# Varying a Minibinder Against a Bacterial RidA Family Protein

A phenylalanine stood on a β-strand of the target, offering an aromatic surface close to the negative charges of neighboring glutamates. The target was a bacterial protein of the bona fide RidA/YjgF/TdcF/RutC subgroup, possibly a single domain of it, and its designed partner was a 71-residue minibinder.

Target sequence: MITSGQLPLDPETNAFVEGGIKEQARQSLLNLKQVLEAGGARLDSVLKTTCFLADMEDFAAFNEVYTEVFGTEFPPARSCVEVSRLPKDALVEVEALAVRV

Starting binder sequence: MRIISEEPNSNGYTRELLRLAYEALEIYERELREAETPHDREMAEARRMNTLMLIAKGEEELAKEEAAANS

Here is the predicted structure of the unmutated complex.
Amino acid sequence: MITSGQLPLDPETNAFVEGGIKEQARQSLLNLKQVLEAGGARLDSVLKTTCFLADMEDFAAFNEVYTEVFGTEFPPARSCVEVSRLPKDALVEVEALAVRV
Amino acid sequence: MRIISEEPNSNGYTRELLRLAYEALEIYERELREAETPHDREMAEARRMNTLMLIAKGEEELAKEEAAANS
Repeated sequence: MITSGQLPLDPETNAFVEGGIKEQARQSLLNLKQVLEAGGARLDSVLKTTCFLADMEDFAAFNEVYTEVFGTEFPPARSCVEVSRLPKDALVEVEALAVRV
Repeated sequence: MRIISEEPNSNGYTRELLRLAYEALEIYERELREAETPHDREMAEARRMNTLMLIAKGEEELAKEEAAANS
């Protein structure tokens, strides 16, 4: 299963969540979880994530939220990539490769 | 392009990860060919390059697994 990139979109309002990198990361990862489950996967069946940041200086704060979600025991492989701009000035976008279970 | 990479954690799923990576590469190469803006091109190129690195690492790991099995 290959997900699309998950932006920090609140599905209730169809707008990005307010706040900084931690609020946006939390919403993007929640959106990722929802997409994975809809496709028959789970967070613990993710093999690889790709995380796009608008600013690599946000990595430590992003990683704090990321590790709350994936844990530290058996996290998926990860690439964290800085890009010049994300859609609609998002701070973060996350996509995944996962096994259906 | 600034990137932080952590080693693949396939838990014995190296072949499955490679299959997914090759499928993803085809998608990203098409997105790069069809990109209409500099932004779309940057995103497609970043995804393509990251996927190529994932494939290279996965093929290296698979070759090590096969060599160990034949020793």

All structures and outcomes here were computed rather than measured, with each shift in binding reflecting how a structure predictor rated that variant's interface.

In the starting model, the binder's strand paired with the target strand running from Arg78 to Glu82. Its first helix lay against target Leu47 and Leu97, while its second crossed that phenylalanine, Phe52. Each step made one change to the incumbent, the best design up to that point.

## Step 1: Tyrosine in place of Leu20

Tyrosine in place of Leu20, in the binder's first helix, was predicted to be harmful. The leucine had rested against target Met1 and Leu97. The variant could not be placed reliably, so its contacts were unknown, but a larger ring with a polar tip may have suited this hydrophobic spot poorly. Leucine stayed.

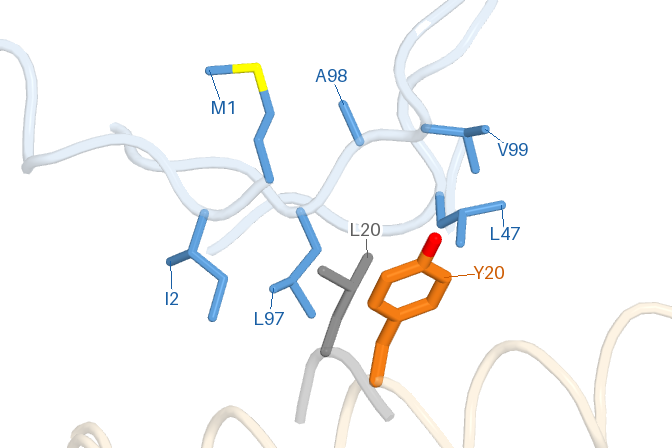
Tyrosine (orange) in place of binder Leu20 (gray), with target residues including Met1, Leu47 and Leu97 in blue. In every panel, a dashed line is a polar contact in that particular model; some don't hold up in repeat predictions, and the text doesn't count them.

## Step 2: Tyrosine in place of Ala46

With tyrosine in place of Ala46 in the second helix, the design was expected to be a far weaker binder. Alanine had only grazed target Phe52 and Val83, and the variant had no dependable binding pose. Perhaps the helix ran too close to the target to admit a ring. The change was dropped.

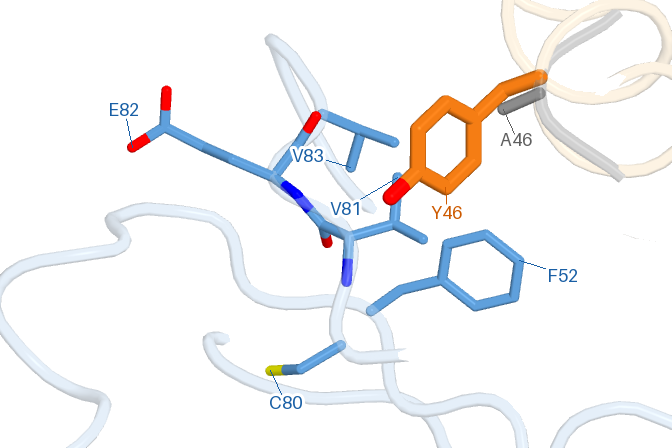
Tyrosine in place of binder Ala46, overlaid on the earlier design's pose near target Phe52, Val81 and Val83.

## Step 3: Glycine in place of Asn50

Glycine in place of Asn50, a turn further along the second helix, was predicted to be helpful. Asparagine had formed hydrogen bonds with target Thr50 and Ser79, whereas glycine only brushed target Lys48 and Ser79.

Elsewhere, binder Ala24 settled against target Leu97, binder Glu42 met target Val83, and binder Asn9 gained a hydrogen bond to the target's Glu73 backbone. Binder Tyr28 lost its hydrogen bond to target Glu95. Glycine usually costs a helix some stability, but removing the side chain may have let the binder seat itself better. This variant became the incumbent.

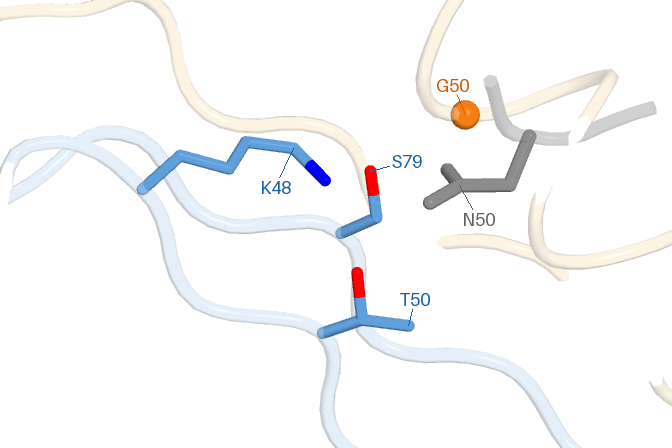
Glycine in place of binder Asn50, beside target Lys48, Thr50 and Ser79.

## Step 4: Alanine in place of Glu16

In the first helix, alanine in place of Glu16 was predicted to be harmless. Glutamate had leaned on target Leu47 and Val99, while alanine hardly reached Leu47. Binder Glu23 also parted from target Ile2. These contacts apparently mattered little, but with no gain the incumbent stood.

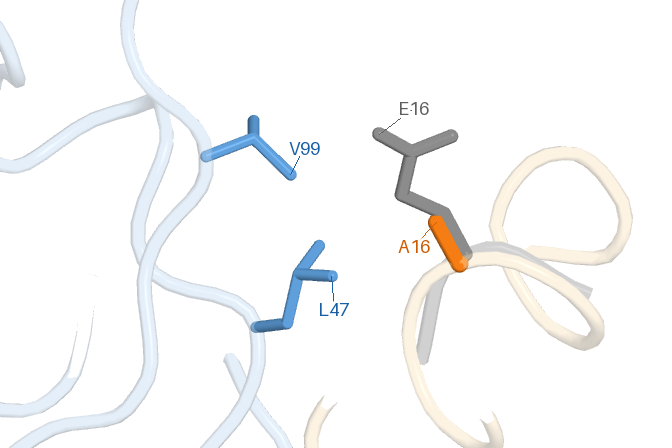
Alanine in place of binder Glu16, with target Leu47 and Val99.

## Step 5: Tyrosine in place of Leu20, alongside Gly50

Tyrosine in place of Leu20, now in the Gly50 design, was again expected to give a weaker binder. Leucine had contacted target Leu97 and Ala98, and the ring lay against Leu47, Leu97 and Val99. Binder Glu23, Ala24 and Met43 lost touch with target Ile2, Leu97 and Val83, respectively, suggesting that the extra bulk disturbed both helices. Leucine was retained.

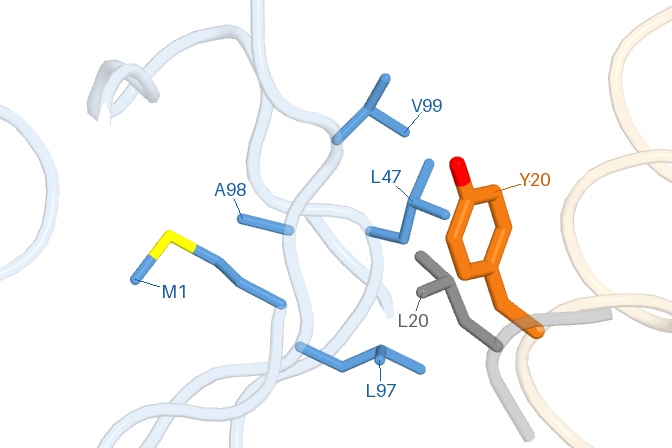
Tyrosine in place of binder Leu20, among target Met1, Leu47, Leu97, Ala98 and Val99.

## Step 6: Glutamate in place of Arg47

Glutamate in place of Arg47, in the second helix, was predicted to be very harmful. Arginine had lain against target Phe52 and Glu95 and formed salt bridges with Glu93 and Glu95. Glutamate preserved the packing but lost the bridges and brought a negative charge close to Glu95. That reversal probably explained the result, which a restored hydrogen bond from binder Tyr28 to Glu95 did not offset. Arginine stayed.

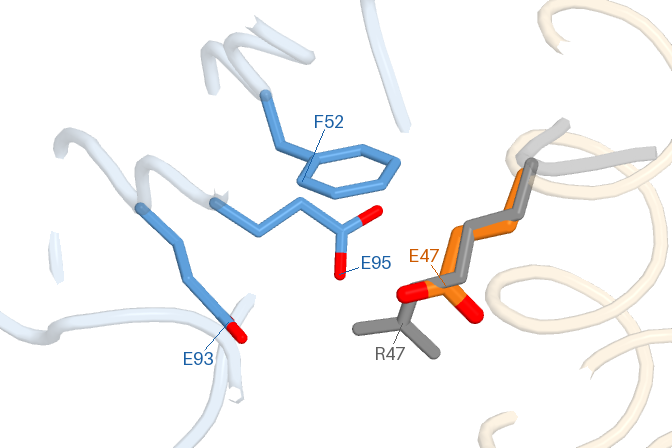
Glutamate in place of binder Arg47, facing target Phe52, Glu93 and Glu95.

## Step 7: Aspartate in place of His39

Predicted binding held about level with aspartate in place of His39 in the second helix. A hydrogen bond to the backbone of target Arg85 gave way to a salt bridge with its side chain, and binder Tyr28 regained its bond to target Glu95. The polar exchange seemed roughly even, and histidine was kept.

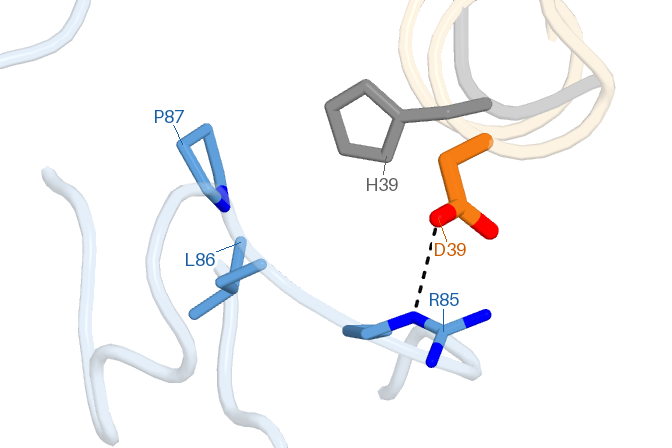
Aspartate in place of binder His39, near target Arg85, Leu86 and Pro87.

## Step 8: Tryptophan in place of Gly50

A far weaker binder was expected from tryptophan in place of Gly50. The ring pressed against target Lys48, which glycine had only skimmed. Binder Tyr28 and His39 gained contacts, but binder Ala24, Glu42 and Ala46 came away from target Leu97, Val83 and Val81, respectively. Since glycine outranked both asparagine and tryptophan, space here was probably tight. Gly50 remained.

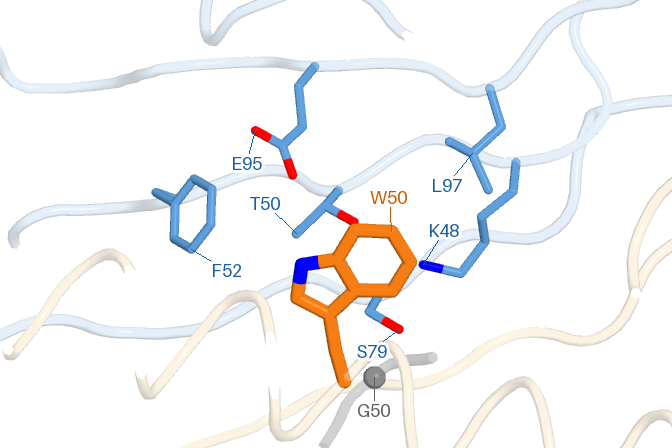
Tryptophan in place of binder Gly50, with target residues including Lys48, Phe52 and Ser79.

## Step 9: Aspartate in place of Glu6

On the binder's strand, aspartate in place of Glu6 was predicted to be harmless. The shorter acid kept the backbone hydrogen bond, the packing and the salt bridge with target Arg78. Either length evidently served, and the incumbent was left as it was.

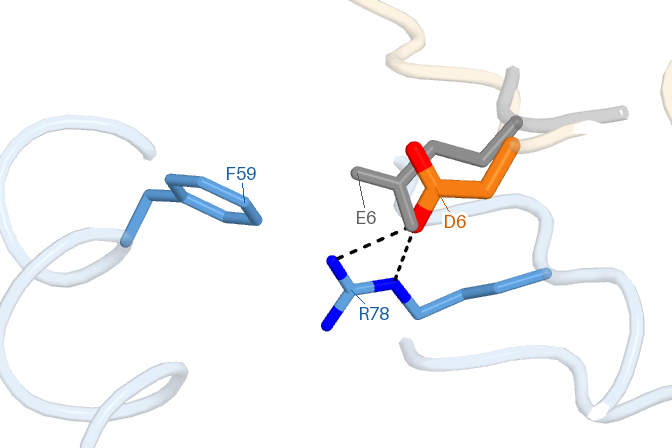
Aspartate in place of binder Glu6, with target Phe59 and Arg78.

## Step 10: Lysine in place of Arg2

The variant with lysine in place of Arg2 was expected to bind about as well as the incumbent. From the start of the strand, arginine had touched target Met56 and held Glu82 through backbone pairing and a salt bridge. Lysine made only glancing contact with target Met56, Val81 and Glu82. The contacts did not explain why this cost so little. Arginine was retained.

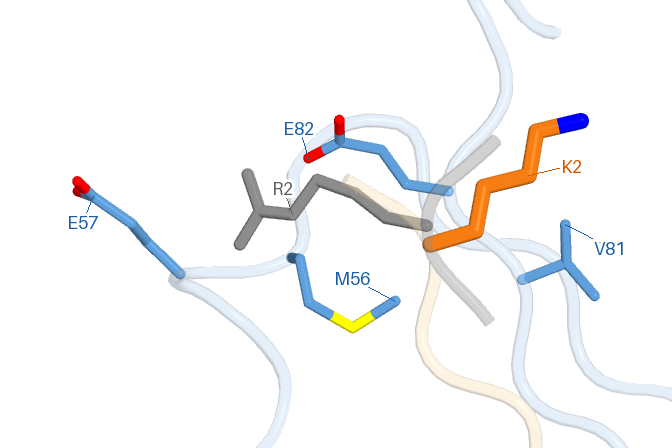
Lysine in place of binder Arg2, near target Met56, Glu57, Val81 and Glu82.

## Step 11: Tryptophan in place of Glu7

Tryptophan in place of Glu7, also on the strand, was predicted to be neutral. Glutamate had scarcely met target Ala77, and tryptophan found no lasting partner. Gains elsewhere, including a salt bridge from binder Arg2 to target Asp55, may have balanced losses such as the packing of binder Leu17 against target Leu47. The change was not adopted.

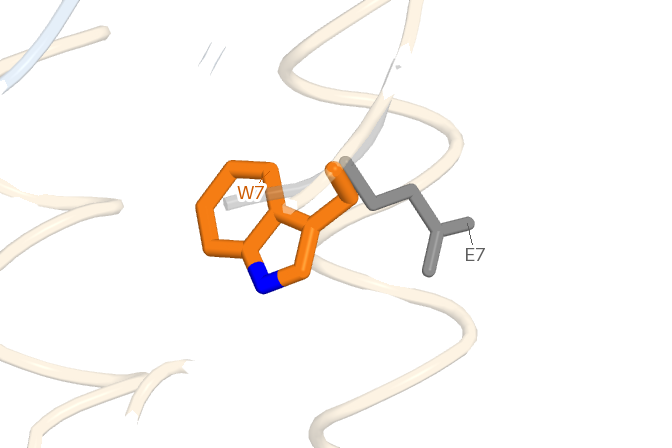
Tryptophan in place of binder Glu7, with no target residue near enough to be drawn.

## Step 12: Aspartate in place of Glu16

Aspartate in place of Glu16 made little difference to predicted binding. The shorter side chain still reached target Val99 but no longer rested on Leu47, and binder Glu23 left target Ile2. Like alanine earlier, it pointed to a tolerant position on the first helix. The incumbent held.

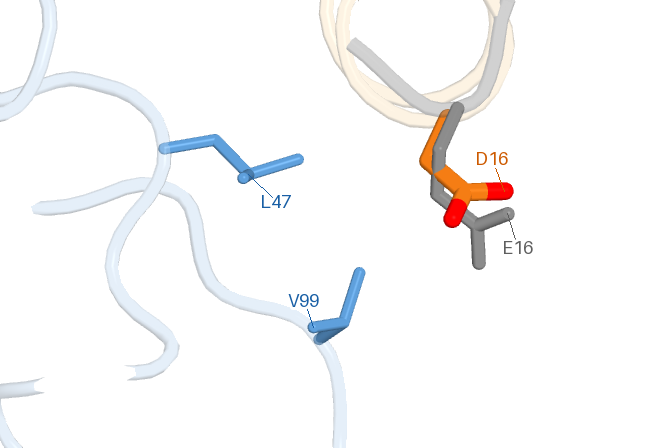
Aspartate in place of binder Glu16, beside target Leu47 and Val99.

## Step 13: Valine in place of Leu17

With valine in place of Leu17 in the first helix, the design was expected to be a weaker binder. Both side chains contacted target Leu47, but binder Asn9, Glu23 and Met43 lost their respective contacts with target Glu73, Ile2 and Val83. Valine is shorter, β-branched and less suited to helices, so it may have shifted how the binder sat. Leucine stayed.

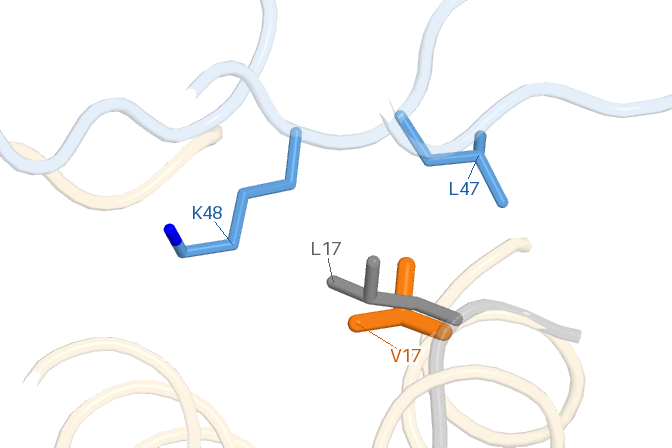
Valine in place of binder Leu17, with target Leu47 and Lys48.

## Step 14: Lysine in place of Tyr13

Lysine in place of Tyr13, in the loop before the first helix, was predicted to be helpful. Like tyrosine, it lay against target Leu47, as the hydrocarbon stem of a lysine can. The only other difference was the loss of binder Asn9's hydrogen bond to the target's Glu73 backbone, so the contacts left the gain unexplained. Lys13 joined Gly50 in the incumbent.

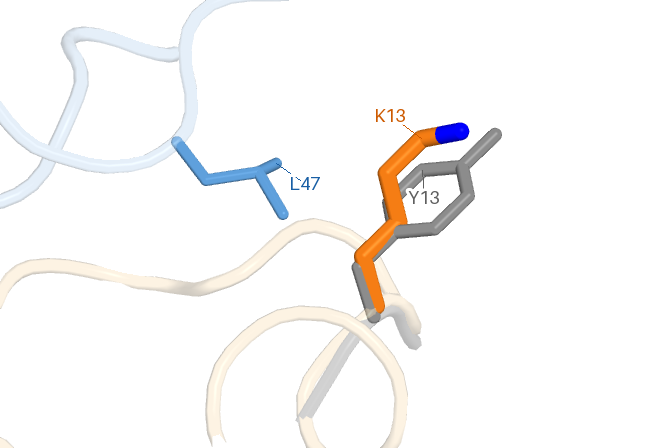
Lysine in place of binder Tyr13, next to target Leu47.

## Step 15: Phenylalanine in place of Pro8

Phenylalanine in place of Pro8, just after the strand, was expected to make a far stronger binder. Proline had sat against target Ala77, which the new ring only grazed. Further along the loop, binder Asn11 gained hydrogen bonds to the backbone of target Phe74 and Pro75.

The strand pairing also differed from that of early models, with binder Glu7 occupying Glu6's former place opposite target Arg78. Proline restricts the backbone, so the benefit may have come more from freeing the chain than from adding a ring. The change was carried forward.

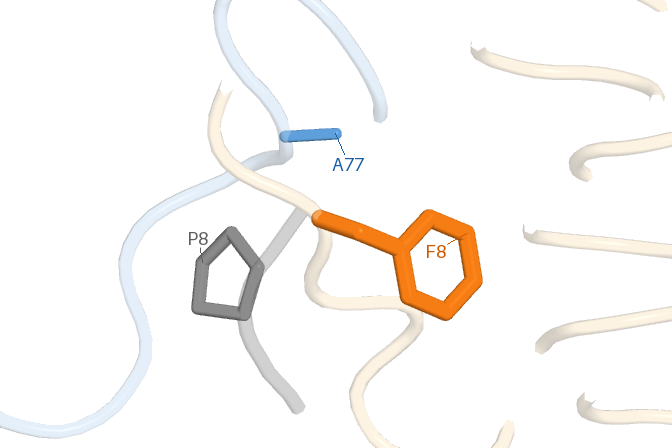
Phenylalanine in place of binder Pro8 near target Ala77, with the old binder overlaid on the new pose.

## Step 16: Serine in place of Leu54

In the second helix, serine in place of Leu54 was predicted to be harmless. Serine maintained leucine's contact with target Lys48 and added a hydrogen bond to it, as did the backbone of binder Gly50. Binder Ser5 also met target Phe59. These additions may simply have made up for the lost hydrophobic surface, and leucine was kept.

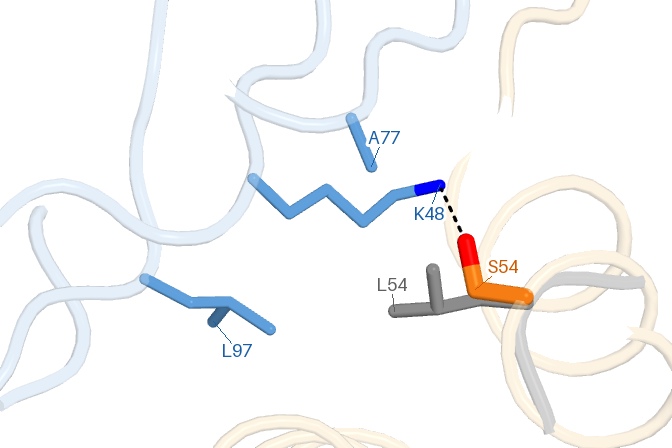
Serine in place of binder Leu54, with target Lys48, Ala77 and Leu97.

## Step 17: Tyrosine in place of Glu7

Tyrosine in place of Glu7 was predicted to be harmful. In this incumbent, glutamate engaged target Arg78 through backbone pairing, packing and a salt bridge. Tyrosine kept only the backbone bond there and lay against target Pro75 and Pro76. Losing the charge pair was the likely cost, which would also explain why tryptophan was tolerated earlier, when Glu7 had no salt bridge to lose. Glutamate stayed.

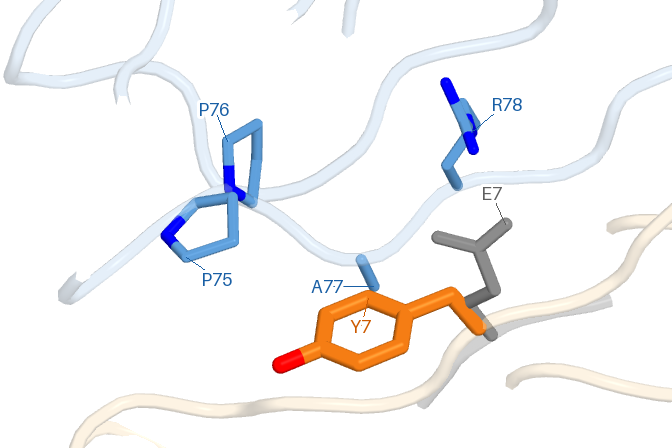
Tyrosine in place of binder Glu7, beside target Pro75, Pro76, Ala77 and Arg78.

## The design with Phe8, Lys13 and Gly50

The best design overall came from step 15, with phenylalanine in place of Pro8, lysine in place of Tyr13 and glycine in place of Asn50. Its interface was modelled with confidence, and it was expected to be a far stronger binder than the start.

Final binder sequence: MRIISEEFNSNGKTRELLRLAYEALEIYERELREAETPHDREMAEARRMGTLMLIAKGEEELAKEEAAANS

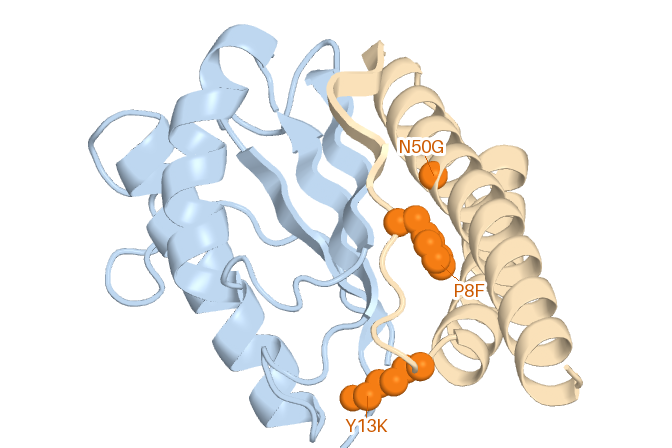
The final complex, with the target in pale blue, the binder in pale orange and side chains that differ from the start as orange spheres.

## What the predictions favored for this target

Along the binder's strand, the predictions favored backbone pairing with target Arg78, Cys80 and Glu82, with an acidic side chain opposite Arg78. Binder Ile4, never varied, supplied hydrophobic contact with target Leu53, Met56 and Phe59. In the following loop, phenylalanine was preferred to proline at position 8 and lysine to tyrosine at 13, though direct contacts explained neither preference.

On the helices, they favored leucines at binder positions 17 and 20 against target Leu47 and Leu97, and arginine at 47 to cover target Phe52 while pairing with Glu93 and Glu95. Small residues did best at binder positions 46 and 50, whereas 2, 16, 39 and 54 tolerated the changes tried. The choices to avoid in the binder were bulky aromatics at 20, 46 and 50, valine at 17, a negative charge at 47, and removal of the acid paired with target Arg78.